The target is thioredoxin from a flowering plant.

Target sequence: MAEEGQVITCRTEAAWNEQIQKGNDSNKLIVVDFTASWCGPCRMIAPFLAELAKKLPTVTFLKVDVDELKTVAADWAVEAMPTFMFLKGGKIVDKIVGAKKEELQQTIAKHMNSASA

Starting nanobody binder, numbered sequentially along the chain: EVQLVESGGGVVQPGGSLRLSCAASGFTAFIMTIYWYRQAAGIERELIARINPVDITDYVDSVKGRFTISRDNSENTMYLQMNSLRAEDTGLYYCAKRGEGGSGRRRDDIWGQGTLVTVSS

Predicted structure:
């Protein structure tokens, strides 16, 4: 309940694991924002992402700071910020590199209501 | 608790095949890089393969083209398919993950107990 309608910041590996497991168990689209505090484009798109989270409570929005969770960022081969990873059904279904608001909306719409097949 | 458990090792003739499993519990394995290592008697562990969350795989030259790492995310399990096995592939095979360290830069790596593969003529 408290997690719906907001972008959830994962600050520990345990929190990251928990949020992924919850999203997968409920078969929700998970949108992961790999970000950094020093990243100008990340700061510019953050309010837009927060607005999307409010409008789309059936989508799980997560945020990972690449400097706080370096191993997680390395595992996901994040080389530029922001990078958005789209997860559904235990797999990556799409990826966006950069602060691309229109593409972000279109990609979320593409995956949020689709059946797994 | 966080665990990795290997299975599927056994005795096989040269040219044969085996599939090793690495079952994860206490964490979602597909969101981590999972590594396969092997250790022959009297030798240090050798990294042989890895797979990251975006399906980028890497192999050492000695197994490239013969071994394939894969995963089944619904079972939270990784696999190492080993084909065209040779005597020099004999050893104890481990899967591992790397974690974020605590303060003081210590890494919280998790290792399985290993599964033995014996390739004998």
């Amino acid at each position: 309940m408290a997690e719906e309608g907001q972008v959830i910041t994962c600050r520990t590996e345990a929190a990251w694991n928990e949020q992924i497991q919850k999203g997968n168990d409920s078969n929700k689209l998970i949108v992961v924002d790999f970000t950094a505090s020093w990243c100008g484009p990340c700061r510019m798109i953050a309010p837009f992402l927060a607005e999307l989270a409010k409008k789309l409570p059936t989508v799980t929005f997560l945020k990972v700071d690449v400097d706080e969770l370096k191993t997680v960022a390395a595992d996901w081969a994040v080389e530029a910020m922001p990078t958005f990873m789209f997860l559904k059904g235990g797999k990556i279904v799409d990826k966006i590199v950069g602060a691309k608001k229109e593409e972000l909306q279109q990609t979320i719409a593409k995956h949020m209501n689709s059946a797994s097949a | 608790e966080v665990q990795l458990v290997e299975s599927g090792g056994g005795v096989v003739q040269p040219g044969g095949s085996l599939r090793l499993s690495c079952a994860a519990s206490g964490f979602t394995a597909f969101i981590m890089t999972i590594y396969w290592y092997r250790q022959a008697a009297g030798i240090e562990r050798e990294l042989i393969a890895r797979i990251n969350p975006v399906d980028i795989t890497d192999y050492v030259d000695s197994v490239k083209g013969r071994f394939t790492i894969s995963r089944d995310n619904s079972e939270n399990t990784m696999y190492l398919q080993m084909n065209s096995l040779r005597a020099e592939d004999t050893g104890l095979y481990y899967c591992a993950k790397r974690g974020e360290g605590g303060s003081g830069r210590r890494r919280d790596d998790i290792w399985g107990q290993g599964t033995l593969v014996t390739v004998s003529s």

Every structure and binding outcome here comes from computation, not measurement.

## T33V

The binder's Thr33, in CDR1, hydrogen-bonds to target Asp75 through both backbone and side chain. Relative to the starting design, our initial reference, would T33V be expected to raise or lower binding?

Result: Raise it, most likely, and this variant becomes the reference. Val33 rests against Asp75 without those hydrogen bonds, and binder Val54 loses contact with target Trp76. A compact nonpolar fit may matter more here than the hydroxyl.

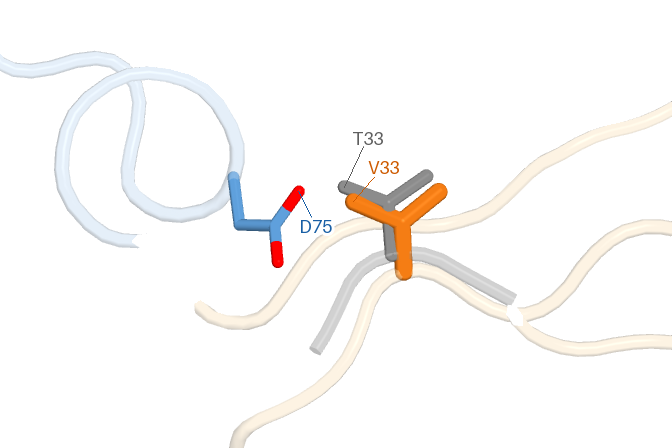
T33V beside target Asp75, with the old side chain gray, the new one orange and the target blue. Dashes in these pictures mark polar contacts in a single prediction; only those that persist from model to model count as bonds in the text.

## F30I

In the reference, CDR1's Phe30 lies against target Leu87, Gly90 and Lys91. Suppose F30I were present. Would the nanobody become a poorer binder?

Result: Yes, a far poorer one by prediction. No reliable bound arrangement emerges. Isoleucine is still hydrophobic, but its branched shape probably cannot replace a flat ring.

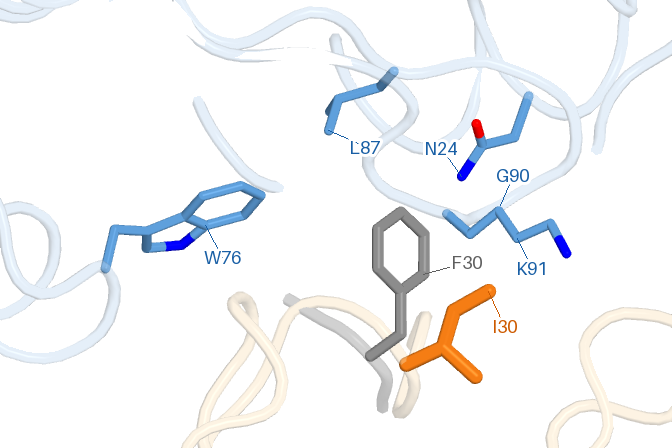
F30I with target Asn24, Trp76, Leu87, Gly90 and Lys91.

## F30Y

F30Y adds a hydroxyl to the same ring that meets target Leu87, Gly90 and Lys91. Would this variant bind any differently from the reference?

Result: No, predicted binding is essentially the same, and Phe30 stays. Tyr30 keeps the Gly90 and Lys91 contacts, loses Leu87 and hydrogen-bonds to target Asn24. The polar gain may offset the lost packing.

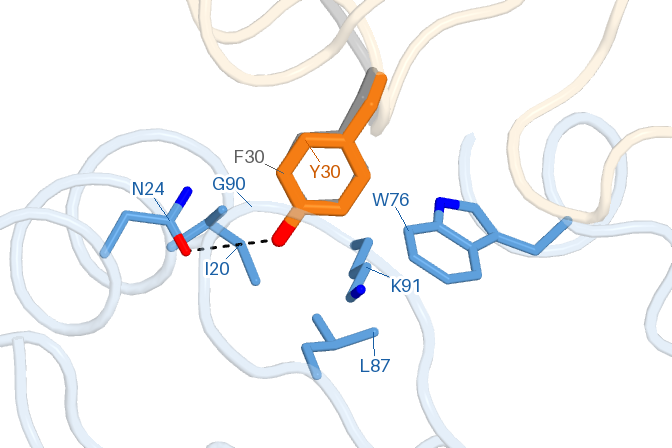
F30Y with target Ile20, Asn24, Trp76, Leu87, Gly90 and Lys91.

## F30Q

F30Q replaces that ring, next to target Leu87, Gly90 and Lys91, with a flexible amide. Is it true, as a colleague might think, that this variant binds more poorly?

Result: Yes, predicted binding is far weaker, and the binder cannot be placed with confidence. Hydrogen-bonding ability without an aromatic ring appears insufficient here.

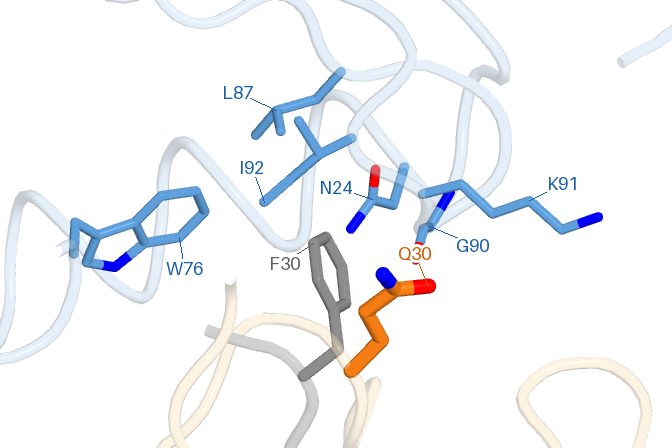
F30Q with target Asn24, Trp76, Leu87, Gly90, Lys91 and Ile92.

## R98Y

Arg98, in the binder's CDR3, forms salt bridges with target Glu13 and Asp75 and leans on target Thr71. Should we expect R98Y to raise or lower binding?

Result: Lower it, most likely by a lot. The complex becomes uncertain, plausibly because neutral tyrosine cannot pair with the acidic side chains as arginine does.

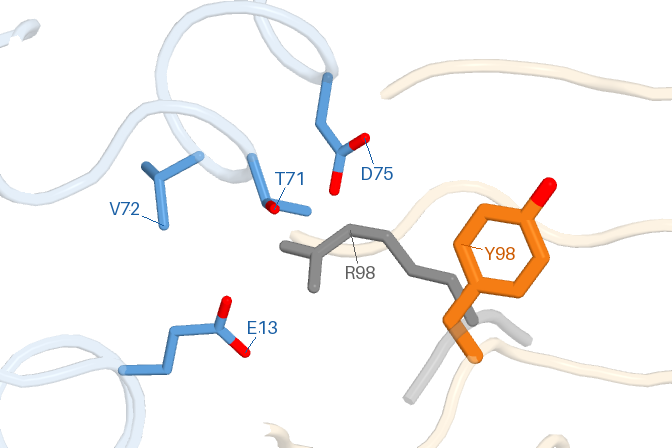
R98Y with target Glu13, Thr71, Val72 and Asp75.

## P53F

The binder's Pro53, in CDR2, nestles against target Asp75 and Trp76. Suppose we make P53F. Would the binder be poorer for it?

Result: Yes, much poorer in the prediction, which gives no trustworthy placement. Phenylalanine may be too bulky here, and it also removes proline's restraint on the loop.

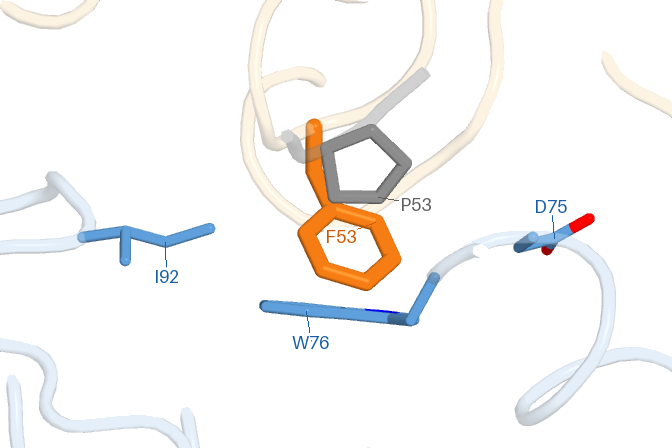
P53F laid onto the reference's pose, with target Asp75, Trp76 and Ile92.

## I56F

Ile56, also in CDR2, only grazes target Ala77. Would I56F make any difference to binding?

Result: Yes, the variant is predicted to bind more weakly. Phe56 finds no lasting contact with the target, so the larger ring seems to offer nothing in return, though so slight a lost contact hardly explains the drop.

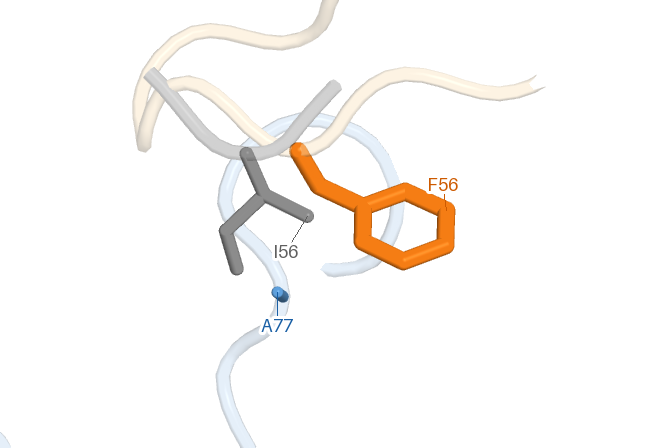
I56F with target Ala77.

## P53V

P53V puts a residue of similar size where the binder's Pro53 meets target Asp75 and Trp76. A colleague thinks it binds more poorly than the reference. Do you agree?

Result: The prediction agrees, showing a large loss and no dependable complex. Since both valine and phenylalanine fare badly, proline's ring shape or backbone restraint probably matters beyond size alone.

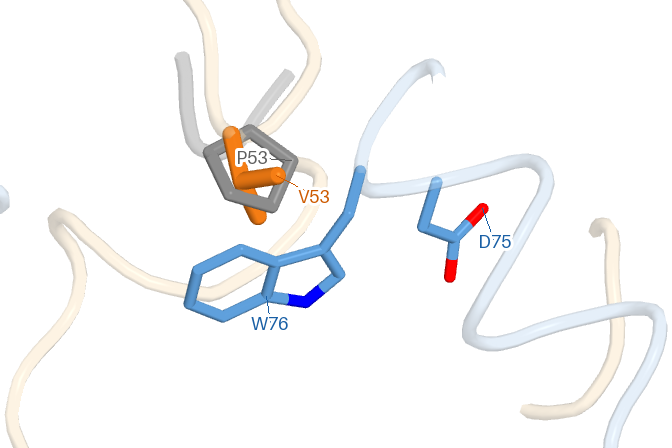
P53V with target Asp75 and Trp76.

## F30V

F30V puts a small branched side chain where the binder's Phe30 reaches target Leu87, Gly90 and Lys91. Would it be expected to raise or lower binding?

Result: Lower it sharply, most likely. The binder's position is again unresolved. With isoleucine, glutamine and valine all costly and tyrosine tolerated, this site appears to need an aromatic ring.

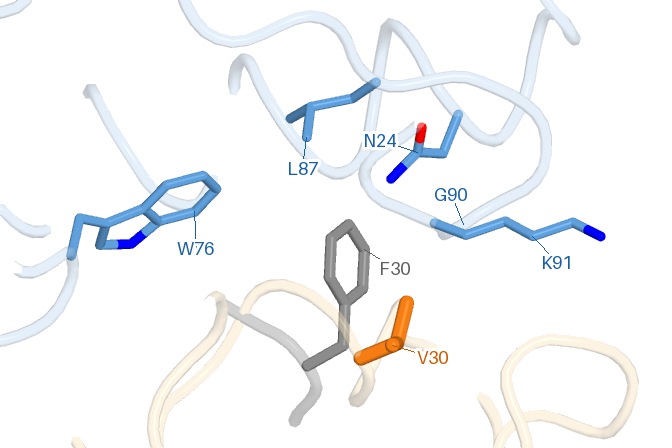
F30V with target Asn24, Trp76, Leu87, Gly90 and Lys91.

## N52F

Asn52, in CDR2, hydrogen-bonds to the backbone of target Asp75. With N52F present, would the nanobody become a poorer binder?

Result: Yes, computed binding falls steeply, and no convincing complex forms. A phenyl ring cannot supply that hydrogen bond and may also crowd the target's backbone.

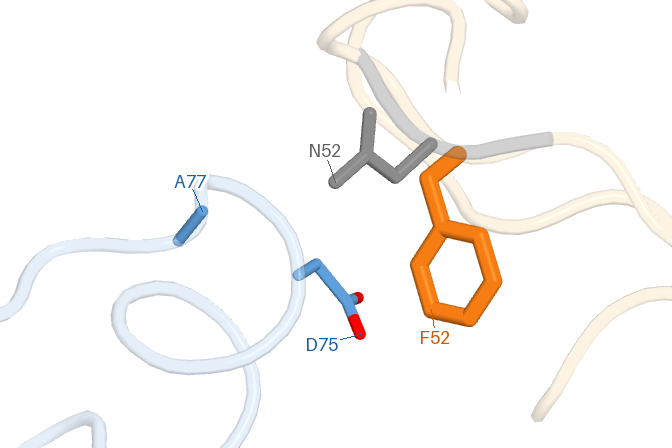
N52F with target Asp75 and Ala77.

## R98M

R98M places a long, uncharged side chain where the binder's Arg98 bridges target Glu13 and Asp75 and touches Thr71. Would this variant bind any differently?

Result: Yes, it is predicted to bind far more weakly, with no settled orientation on the target. Neither methionine nor tyrosine substitutes for arginine, which points to its charged end as the important feature.

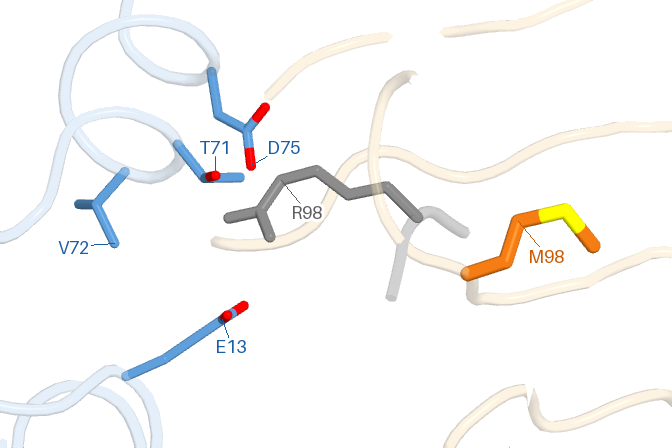
R98M with target Glu13, Thr71, Val72 and Asp75.

## V33I

The reference's Val33 sits against target Asp75, and V33I lengthens it by one carbon. Is a colleague justified in thinking that this weakens binding?

Result: Yes, and the predicted loss is large. The model is too uncertain to show new contacts. Threonine and valine are similar in size and both are accommodated, so isoleucine may exceed the available space.

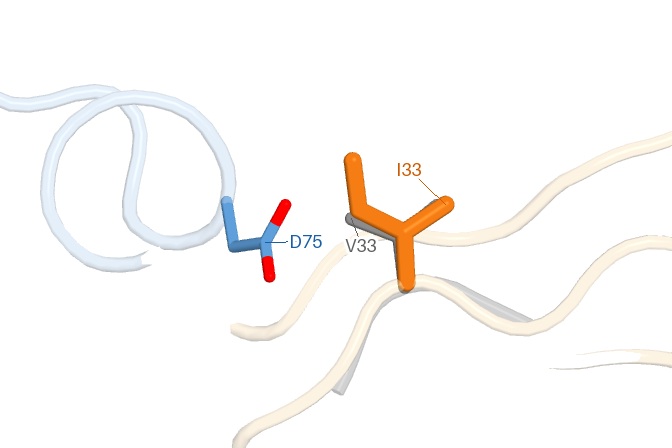
V33I with target Asp75.

## M32P

In the reference, CDR1's Met32 makes only glancing contact with target Asp75. Would you expect M32P to raise or lower binding?

Result: Lower it greatly, according to the prediction, which yields no reliable complex. The old contact does little to explain this. Proline restricts the backbone and removes its amide hydrogen, so it may distort the loop carrying the binder's Phe30, Ile31 and Val33.

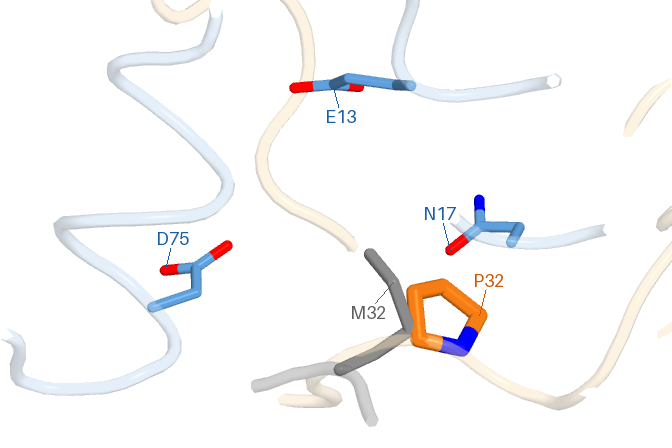
M32P with target Glu13, Asn17 and Asp75.

## I31L

The binder's Ile31, in CDR1, fits among target Trp16, Asn17, Ile20 and Trp76, and its backbone hydrogen-bonds to Trp76. Suppose I31L swaps it for its isomer. Would the binder become poorer?

Result: Yes, far poorer as modelled, and its placement becomes doubtful. Leucine has the same size but branches farther from the backbone, suggesting that this hydrophobic patch selects for shape.

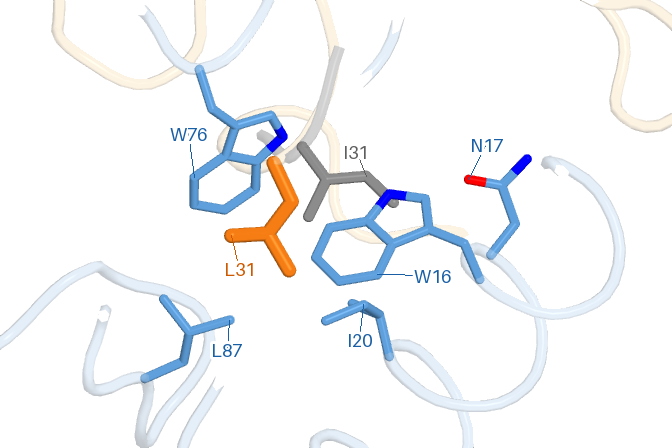
I31L with target Trp16, Asn17, Ile20, Trp76 and Leu87.

## A29F

The reference still carries only T33V. Its Ala29, in CDR1, has no consistent contact with the target. Would A29F change how it binds?

Result: Yes, it is predicted to bind more strongly, and A29F joins the reference. Phe29 makes no steady contact either, but neighboring Phe30 gains one with target Ile20. The mutation may act indirectly, by adjusting the loop.

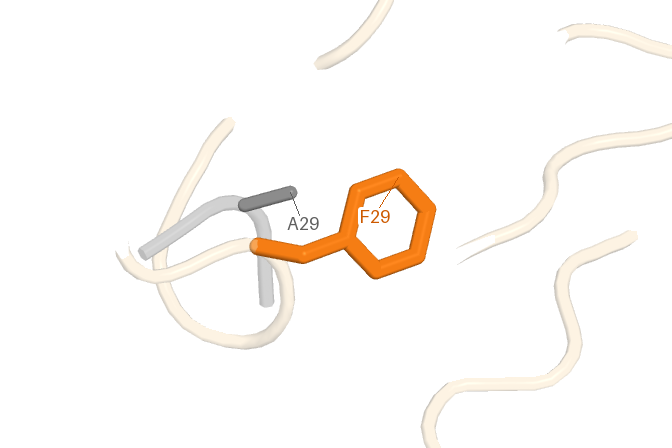
A29F, with no target residue near enough to draw.

## D109F

Asp109, in CDR3, does not steadily touch the target. D109F trades its charge for an aromatic ring, and a colleague suspects poorer binding. What is your opinion?

Result: Predicted binding is stronger, and D109F is carried forward. Phe109 also lacks a persistent target contact, so the contacts do not explain the gain. An effect on the shape of CDR3 is one possibility.

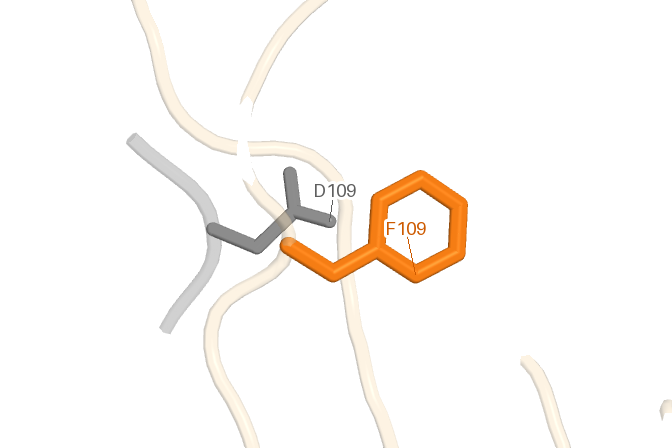
D109F, with no target residue near enough to draw.

## G99R

Gly99 follows Arg98 in CDR3 and has no regular partner on the target. Relative to the reference, would G99R be expected to raise or lower binding?

Result: Raise it, most likely, and the mutation is kept. Arg99 just brushes target Glu13, while binder Glu100 gains packing against that residue. Positive charge near Glu13, or a less flexible loop, could account for the improvement.

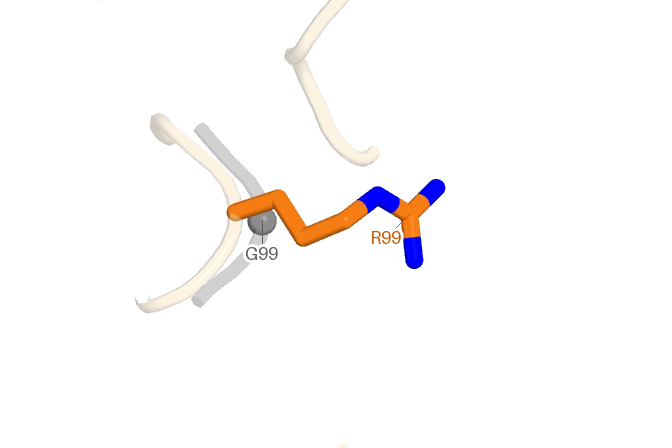
G99R, with no target residue near enough to draw.

## What this target wants

The best variant overall is A29F/T33V/G99R/D109F, with a confidently modelled interface and predicted binding far better than that of the starting design.

Final sequence: EVQLVESGGGVVQPGGSLRLSCAASGFTFFIMVIYWYRQAAGIERELIARINPVDITDYVDSVKGRFTISRDNSENTMYLQMNSLRAEDTGLYYCAKRREGGSGRRRDFIWGQGTLVTVSS

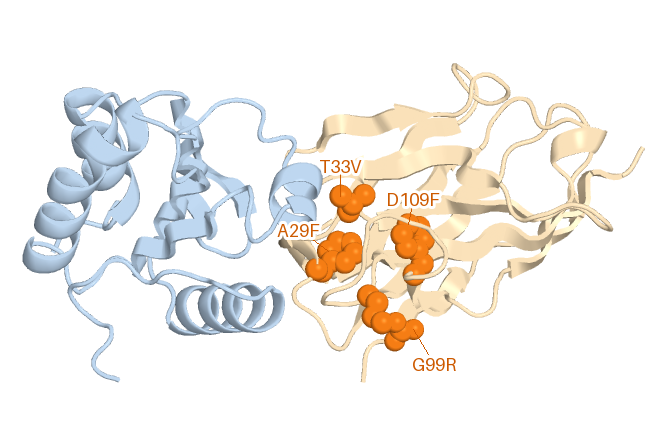
The whole final complex, with the target pale blue, the binder pale orange and the side chains that differ from the start as orange spheres.

In CDR1, the predictions favor closely fitted nonpolar side chains. Binder position 30 wants an aromatic ring, phenylalanine or tyrosine, beside target Gly90 and Lys91. Position 31 wants isoleucine against target Trp16, Ile20 and Trp76, and position 33 does best with valine against target Asp75.

In CDR2, they favor Asn52 for its hydrogen bond to the target's Asp75 backbone, and Pro53 against target Trp76. In CDR3, they favor Arg98 bridging target Glu13 and Asp75. The binder's Phe29, Arg99 and Phe109 also improve predicted binding, perhaps indirectly, since they touch the target little if at all.

The predictions argue against removing the binder's ring at 30 or its charge at 98, replacing Pro53, putting proline at 32, or introducing phenylalanine at 52 or 56. Even conservative mutations deserve caution, since leucine at 31 and isoleucine at 33 each carry a large predicted cost.